# Substitutions in a nanobody against L-fuculose-phosphate aldolase

The target, L-fuculose-phosphate aldolase from Streptosporangiales: MSQTPRSPAPLPLGDSDVAAARDALLGAVTDLFASDVMSKSGHGNASVRVPGTPDRLLLTSRGLLRGIGPEEFAVVTLDGDLVAGWLAPENEEIVRMHTEVYRARPGTGSVVHTHSPFVTAYAVAGRELPARYESLLRAGQTEDVPVAPYGPRGSGRAVTQIVDTFTANPRSGAVLLANHGLLATGTDAAGAARLVVALEETAQVTLGATALGGALPLELEGGGR

The starting nanobody: QVQLVESGGGLVQAGDSLRLACAASGILFDFYTMGWFRQAPGKEREYIARISWDGDDTYYADSVKGRYTISRDNAKNTAYLQMNSLKPEDTANYYCAAGLNGNLEWTEDMIDYWGQGTQVTVSS

Backbone model:
């Protein structure tokens, strides 16, 4: 019996806006793996606004980002509806984690989720990541990275806690997800990826600095060159 | 005592060019994203341009894209706005802005420091 609903349209890579979004996300994922900041499993998800249709996102299709191909993306609306392409079951459950960040922060152009090991150590410990490292400040993260309380993957509670944490911390480009990982944002995919790289390096450096007696303050005022 | 001091404003004719400068003191300049806003009489302040700390990433509002160029000289702690092909609609008070949040969308509440403004008047 053919009672299956009509499937979403194929990913329209002939649309130059969709192709540009795909190239940006694929480039960002490539840069993340080249920088060696991903977890060993290579899992995560990432999204970007589609140029020309800012109420639509391009989102990675499956949880394994390592080796993601040029057609492994989905177009979703900010309401969470699948318009084109496909989502694996594990990515169907995280659509709202992405869409609700864009809704809460209209200036968001990209959202990247990773399990980067050193920054995830802070998430597992429930500890904010201090913004004391010059490279993090230059990546645009100037406040300590807050921790969103734990919520089960794909749940309304997880989404609410993420949005509430971003709302309470309007100058933070990222939140740590308690017991889980990292959610980073940017005005575009390259910026979000650079922030992930800076956050992971900062976490590694900060763990070392803590073992050596703690981080020195960094004052950005009073000293102009 | 952070200061951003704009200069280079004035009265010009439509079609002319003008270069604004924003001299910064009291901050580590090469950590800050620099930008320009403008406010025409009776209008809300408009965000028009931004340049990253290293100069490699720029933004322009559609109203000025292709006509304005933002730049910076970190050795002189100065940002610049080159304005070409000026129109009477470009008449406004121009404000320099500095902020550390270069990865986030620049709204007025994200700006750490403001200049006092410099008037640009474009006559037809």
């Amino acid at each position: 019996m053919s009672q299956t609903p009509r499937s979403p349209a194929p990913l329209p890579l002939g649309d130059s806006d969709v192709a540009a979004a795909r190239d940006a996300l694929l480039g960002a994922v490539t840069d993340l793996f080249a920088s060696d900041v991903m977890s060993k499993s290579g899992h995560g998800n990432a999204s970007v606004r589609v140029p020309g249709t800012p109420d639509r996102l391009l989102l990675t299709s499956r949880g394994l980002l390592r080796g993601i191909g040029p057609e492994e993306f989905a177009v979703v609306t900010l309401d969470g509806d699948l318009v084109a392409g496909w989502l694996a079951p594990e990515n169907e459950e995280i659509v709202r984690m992405h869409t609700e960040v864009y809704r809460a922060r209209p200036g968001t152009g990209s959202v990247v989720h990773t399990h980067s090991p050193f920054v995830t150590a802070y998430a597992v410990a429930g500890r904010e990541l201090p913004a004391r490292y010059e490279s993090l400040l230059r990546a645009g993260q100037t406040e300590d990275v807050p921790v969103a309380p734990y919520g089960p993957r794909g749940s309304g509670r997880a989404v609410t806690q993420i949005v509430d944490t971003f709302t309470a911390n309007p100058r933070s480009g990222a939140v740590l997800l308690a017991n889980h990982g990292l959610l980073a944002t940017g005005t575009d995919a390259a910026g979000a990826a650079r922030l992930v790289v800076a956050l992971e390096e900062t976490a590694q450096v900060t763990l070392g600095a803590t073992a050596l007696g703690g981080a020195l303050p960094l004052e950005l005022e009073g000293g102009g060159r | 005592q952070v200061q951003l001091v704009e200069s280079g404003g004035g009265l010009v004719q439509a079609g002319d060019s003008l270069r604004l400068a924003c001299a910064a003191s009291g901050i580590l300049f090469d950590f800050y994203t620099m930008g320009w806003f403008r406010q025409a009489p009776g209008k809300e302040r408009e965000y028009i341009a931004r340049i990253s700390w290293d100069g490699d990433d720029t933004y322009y509002a559609d109203s000025v894209k292709g006509r304005y160029t933002i730049s910076r000289d970190n050795a002189k702690n100065t940002a610049y706005l080159q304005m070409n092909s000026l129109k009477p609609e470009d008449t406004a008070n121009y404000y320099c802005a500095a902020g550390l949040n270069g990865n986030l969308e620049w709204t007025e509440d994200m700006i750490d420091y403001w200049g006092q403004g410099t008037q640009v008047t474009v006559s037809s």

Numbering is sequential along each chain, with no antibody scheme. All structures and binding outcomes here were computed, and none was measured in an assay.

Initially, the binder's CDR1 lay along the target's tail, from Leu220 onward. Binder Asp30, Phe31 and Trp53 gathered around target Arg138, while CDR3 reached target Gly107, Thr142, Thr185, Thr187, Pro170 and Arg171. Each round was compared with the parent, the best design up to then.

## Round 1: L28Q and D30G

The predicted outcome of L28Q with D30G was a large loss of binding, with no reliable pose. In CDR1, Leu28 had packed against target Leu220 and Gly223, and Asp30 had formed a salt bridge with target Arg138. Glycine cannot pair with that charge, which may have contributed.

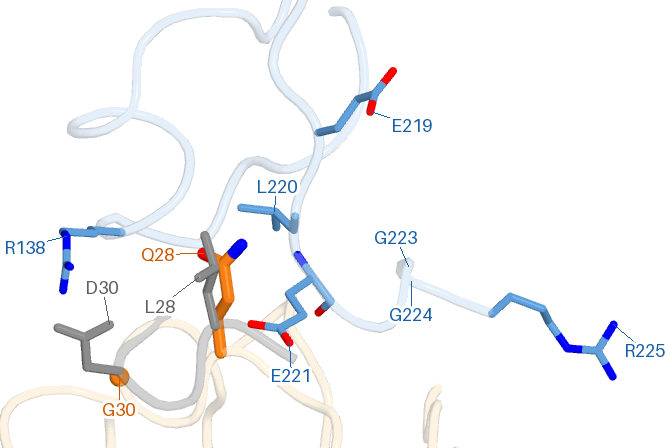
L28Q and D30G near target Arg138 and Leu220, with old side chains gray, new ones orange and target residues blue. These views use one predicted model apiece and draw its polar contacts as dashes; the text goes by what most predictions agree on, which may be fewer bonds.

## Round 2: L28A and D57E

Mutant L28A/D57E had enhanced predicted binding and became the parent. Ala28 kept the backbone hydrogen bond and packing with target Leu220, though not the packing on Gly223. In CDR2, Asp57 had only grazed target Arg194, whereas the longer Glu57 formed a salt bridge. That reach may have outweighed the CDR1 contacts lost with target Gly224 and Leu137.

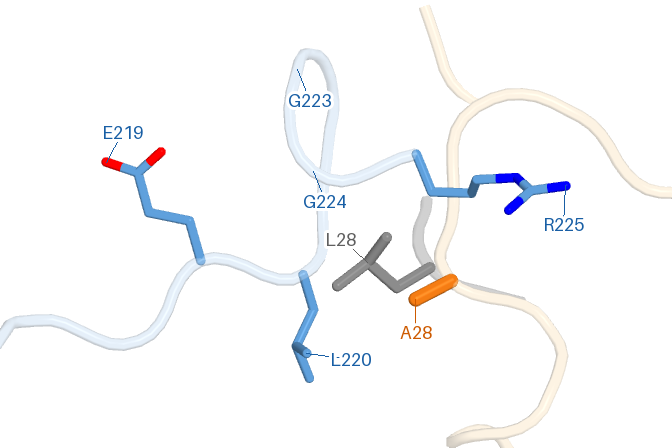
L28A beside target Leu220 and Gly223.

## Round 3: N101E and E105S

N101E with E105S likely made a far looser binder, and no trustworthy pose emerged. In CDR3, Asn101 had hydrogen-bonded to target Thr142, and Glu105 to the backbone of target Gly107. A charge may be poorly accommodated at 101, but neither substitution was tested alone.

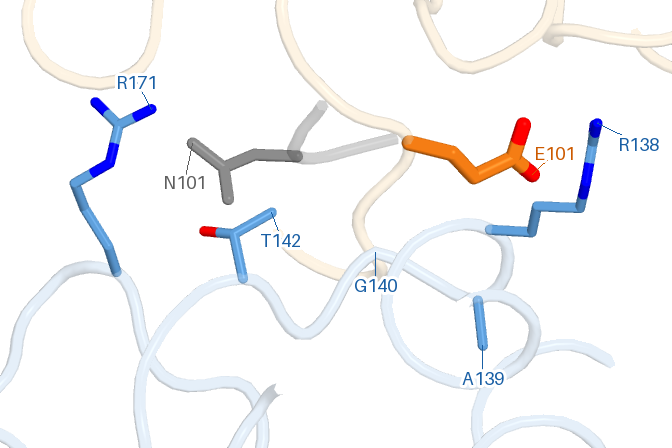
N101E near target Thr142 and Arg171.

## Round 4: E57D and E105A

Introduced into the parent, E57D and E105A roughly preserved predicted binding and were not kept. Asp57 managed the salt bridge to target Arg194 this time. Ala105 lost the hydrogen bond to target Gly107 but still packed there, and binder Ala28 and Tyr32 gained contacts with target Glu221. The glutamate's hydrogen bond thus looked dispensable.

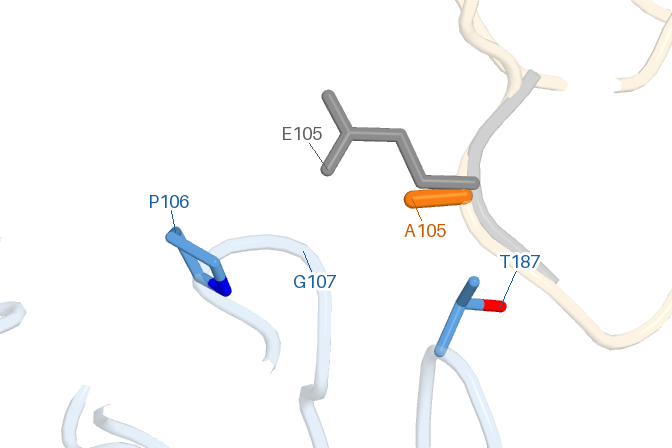
E105A beside target Gly107.

## Round 5: L100G and G102R

The L100G/G102R variant showed much poorer predicted binding and could not be placed with confidence. In CDR3, Leu100 had packed against target Thr142 and Leu220, while Gly102 had no steady contact. Removing the leucine side chain, or adding a bulky cation near target Arg171, could each account for this.

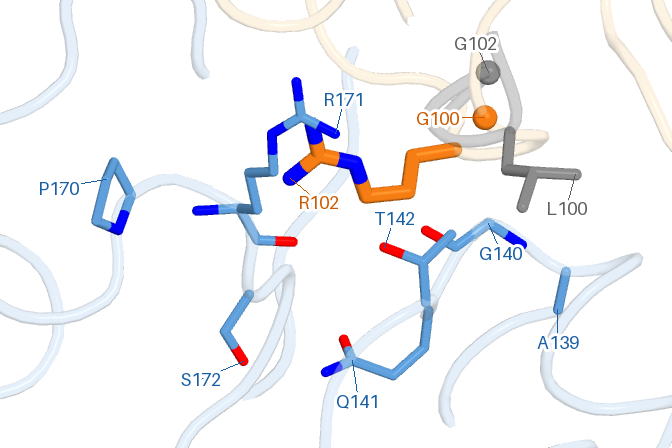
L100G and G102R overlaid on the parent's pose, near target Thr142 and Arg171.

## Round 6: G26K and Y32N

For G26K with Y32N, the computed outcome was a large loss, leaving the pose uncertain. Both CDR1 residues had only brushed the target's tail around Glu221, so their contacts do not explain the drop. A change in loop shape is one possibility.

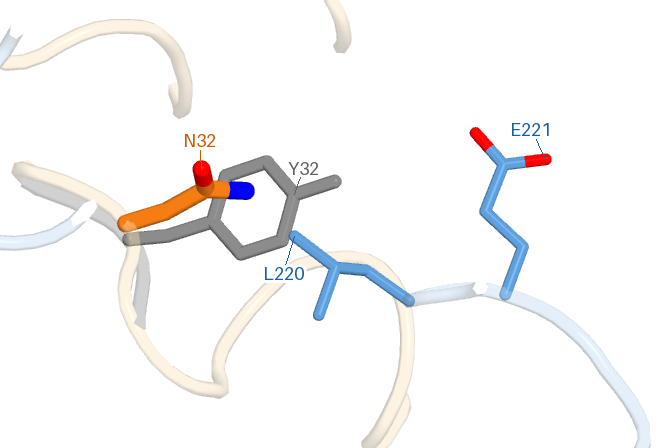
Y32N superimposed on the parent's pose, beside target Leu220 and Glu221.

## Round 7: E57D and M110F

Mutant E57D/M110F had diminished predicted binding. In CDR3, Phe110 kept methionine's packing on target Pro170 and added Arg171, but Asp57 lost hold of target Arg194. Taken with round 4, this suggested that the shorter acid reached the arginine unreliably, although the phenylalanine may also have cost something.

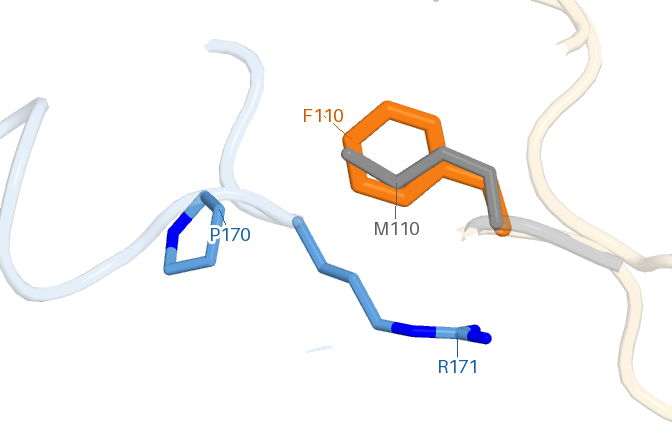
M110F beside target Pro170 and Arg171.

## Round 8: D30S and L100F

D30S with L100F likely loosened binding greatly, and the model offered no dependable pose. Serine lacks the charge that paired Asp30 with target Arg138. Phenylalanine is hydrophobic like Leu100, but its ring may not have fitted against target Thr142 and Leu220.

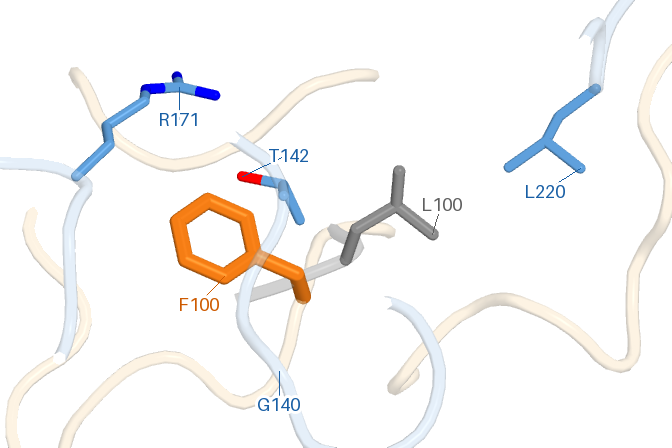
L100F laid onto the parent's pose, near target Thr142 and Leu220.

## Round 9: G102S and L104A

Built into the parent's CDR3, G102S and L104A weakened predicted binding. Leu104 had packed against target Arg171, whereas alanine merely grazed Pro170, and Ser102 added only a glancing contact with target Gly140. Binder Asn103 lost its backbone hydrogen bond to target Thr187. These losses apparently outweighed binder Phe31 regaining target Leu137.

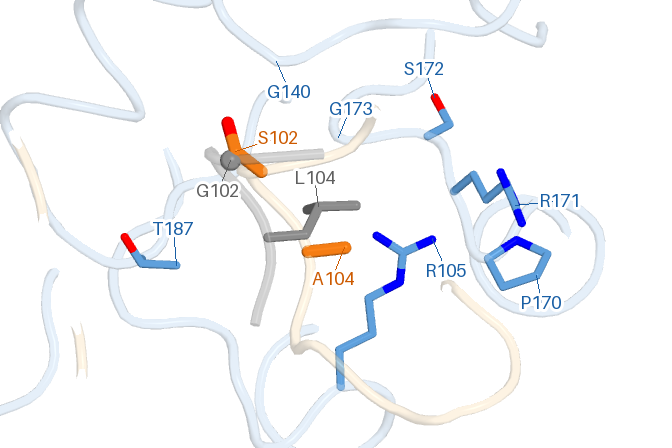
G102S and L104A near target Gly140, Pro170 and Arg171.

## Round 10: R50K and E105A

The R50K/E105A variant showed better predicted binding and became the parent. In CDR2, Arg50 had scarcely touched target Thr187, and Lys50 made no steady contact. Ala105 again packed on target Gly107 without the hydrogen bond, and the CDR1 contacts with target Glu221 reappeared. Binder Glu57 also gained packing on target Arg194. The benefit may have been indirect and cannot be assigned to either substitution.

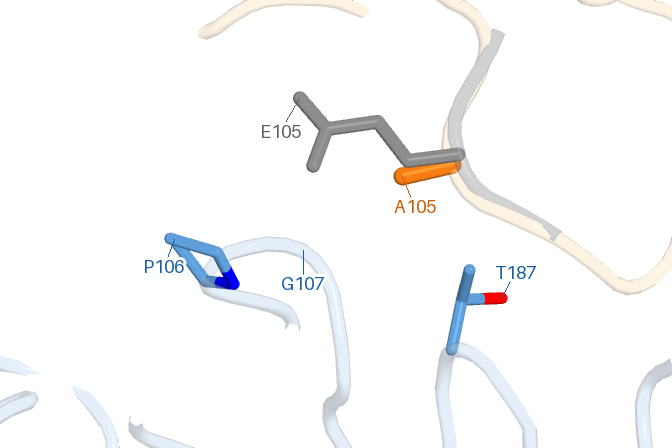
E105A next to target Pro106, Gly107 and Thr187.

## Round 11: L100V and I111V

The modelled outcome of L100V with I111V was a large loss, without a credible pose. In CDR3, Ile111 had barely met target Arg171, while the shorter Val100 may have failed to span target Thr142 and Leu220. Smaller and larger replacements for Leu100 had now fared badly, though always alongside another substitution.

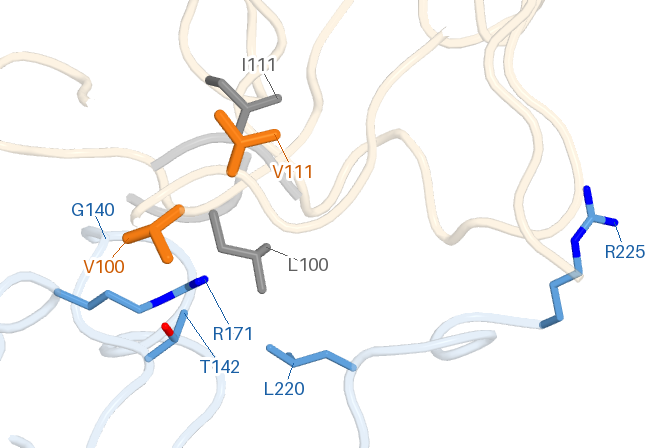
L100V and I111V overlaid on the parent's pose, near target Thr142, Arg171 and Leu220.

## Round 12: D56S and N101L

Mutant D56S/N101L had enhanced predicted binding and became the parent. Position 56 in CDR2 made no steady contact before or after. Leu101 traded asparagine's hydrogen bond to target Thr142 for packing, and still lay against target Arg171. Binder Asn103 gained packing on target Gly191, while binder Trp53 lost its hydrogen bond to target Arg138.

Threonine's methyl group and arginine's aliphatic stem offer nonpolar surface, which could suit leucine better than the glutamate of round 3. Removing the charge at 56 may also have helped.

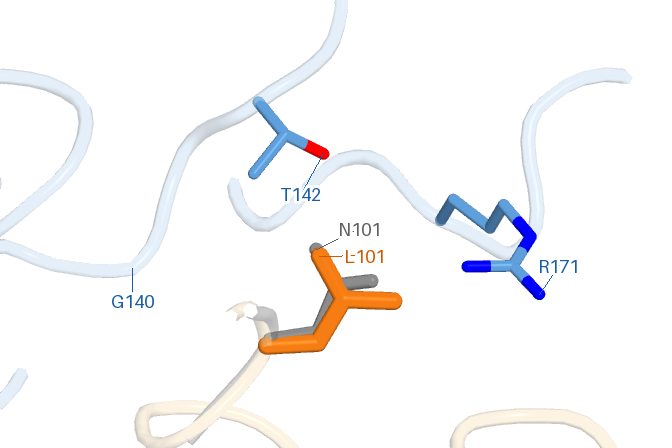
N101L beside target Thr142 and Arg171.

## Round 13: E108D and D112E

E108D with D112E likely made the binder far looser. In CDR3, position 108 stayed clear of the target, while Glu112 turned a marginal contact with target Arg171 into a salt bridge. Despite this and other gains, binder Leu101 came off target Thr142, and binder Asn103 lost target Thr185 and Gly191. The new charge pair may have pulled the loop out of position.

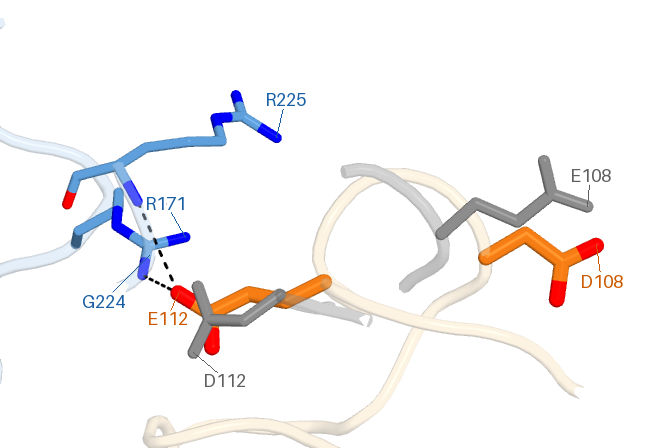
E108D and D112E, with target Arg171, Gly224 and Arg225.

## Round 14: S52N and M110I

Engineered into the parent, S52N and M110I left predicted binding about the same and were not kept. Position 52 in CDR2 made no steady contact in either form. Ile110 gave up methionine's packing on target Pro170 and only skimmed Arg171. Binder Asp30 and Asn103 also lost backbone hydrogen bonds, so the contacts do not explain why the outcome held level.

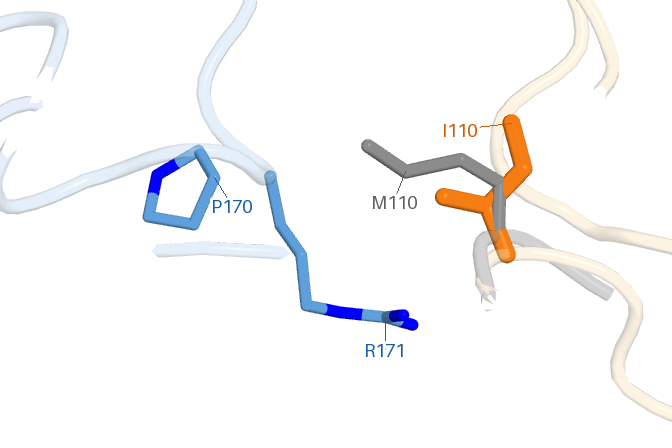
M110I near target Pro170 and Arg171.

## The resulting design and what the target favors

The best design came from round 12 and carried L28A, R50K, D56S, D57E, N101L and E105A: QVQLVESGGGLVQAGDSLRLACAASGIAFDFYTMGWFRQAPGKEREYIAKISWDGSETYYADSVKGRYTISRDNAKNTAYLQMNSLKPEDTANYYCAAGLLGNLAWTEDMIDYWGQGTQVTVSS

Its predicted binding was far better than the starting design's, with moderate confidence in the interface.

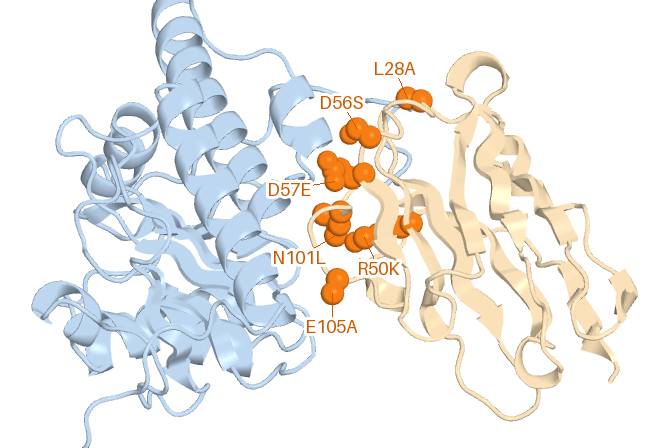
The final complex, with the target pale blue, the binder pale orange and the substituted side chains as orange spheres.

The predictions favored nonpolar packing from CDR3: leucine at 100 against target Thr142 and Leu220, at 101 against Thr142 and Arg171, and at 104 against Arg171. Binder Asn103 supplied hydrogen bonds to the target backbone at Thr185 and Thr187. Acids suited two other target arginines, with binder Asp30 at Arg138 and the longer Glu57 at Arg194. Binder Phe31 and Trp53 packed on target Arg138, and binder Tyr32 on target Glu221. Alanine sufficed at binder positions 28 and 105.

All substitutions came in pairs, so these preferences remain inferences. The predictions argued against resizing the binder's Leu100, removing Asp30's charge, trimming Leu104, placing an acid at 101, or gaining a salt bridge to target Arg171 at the expense of CDR3's other contacts.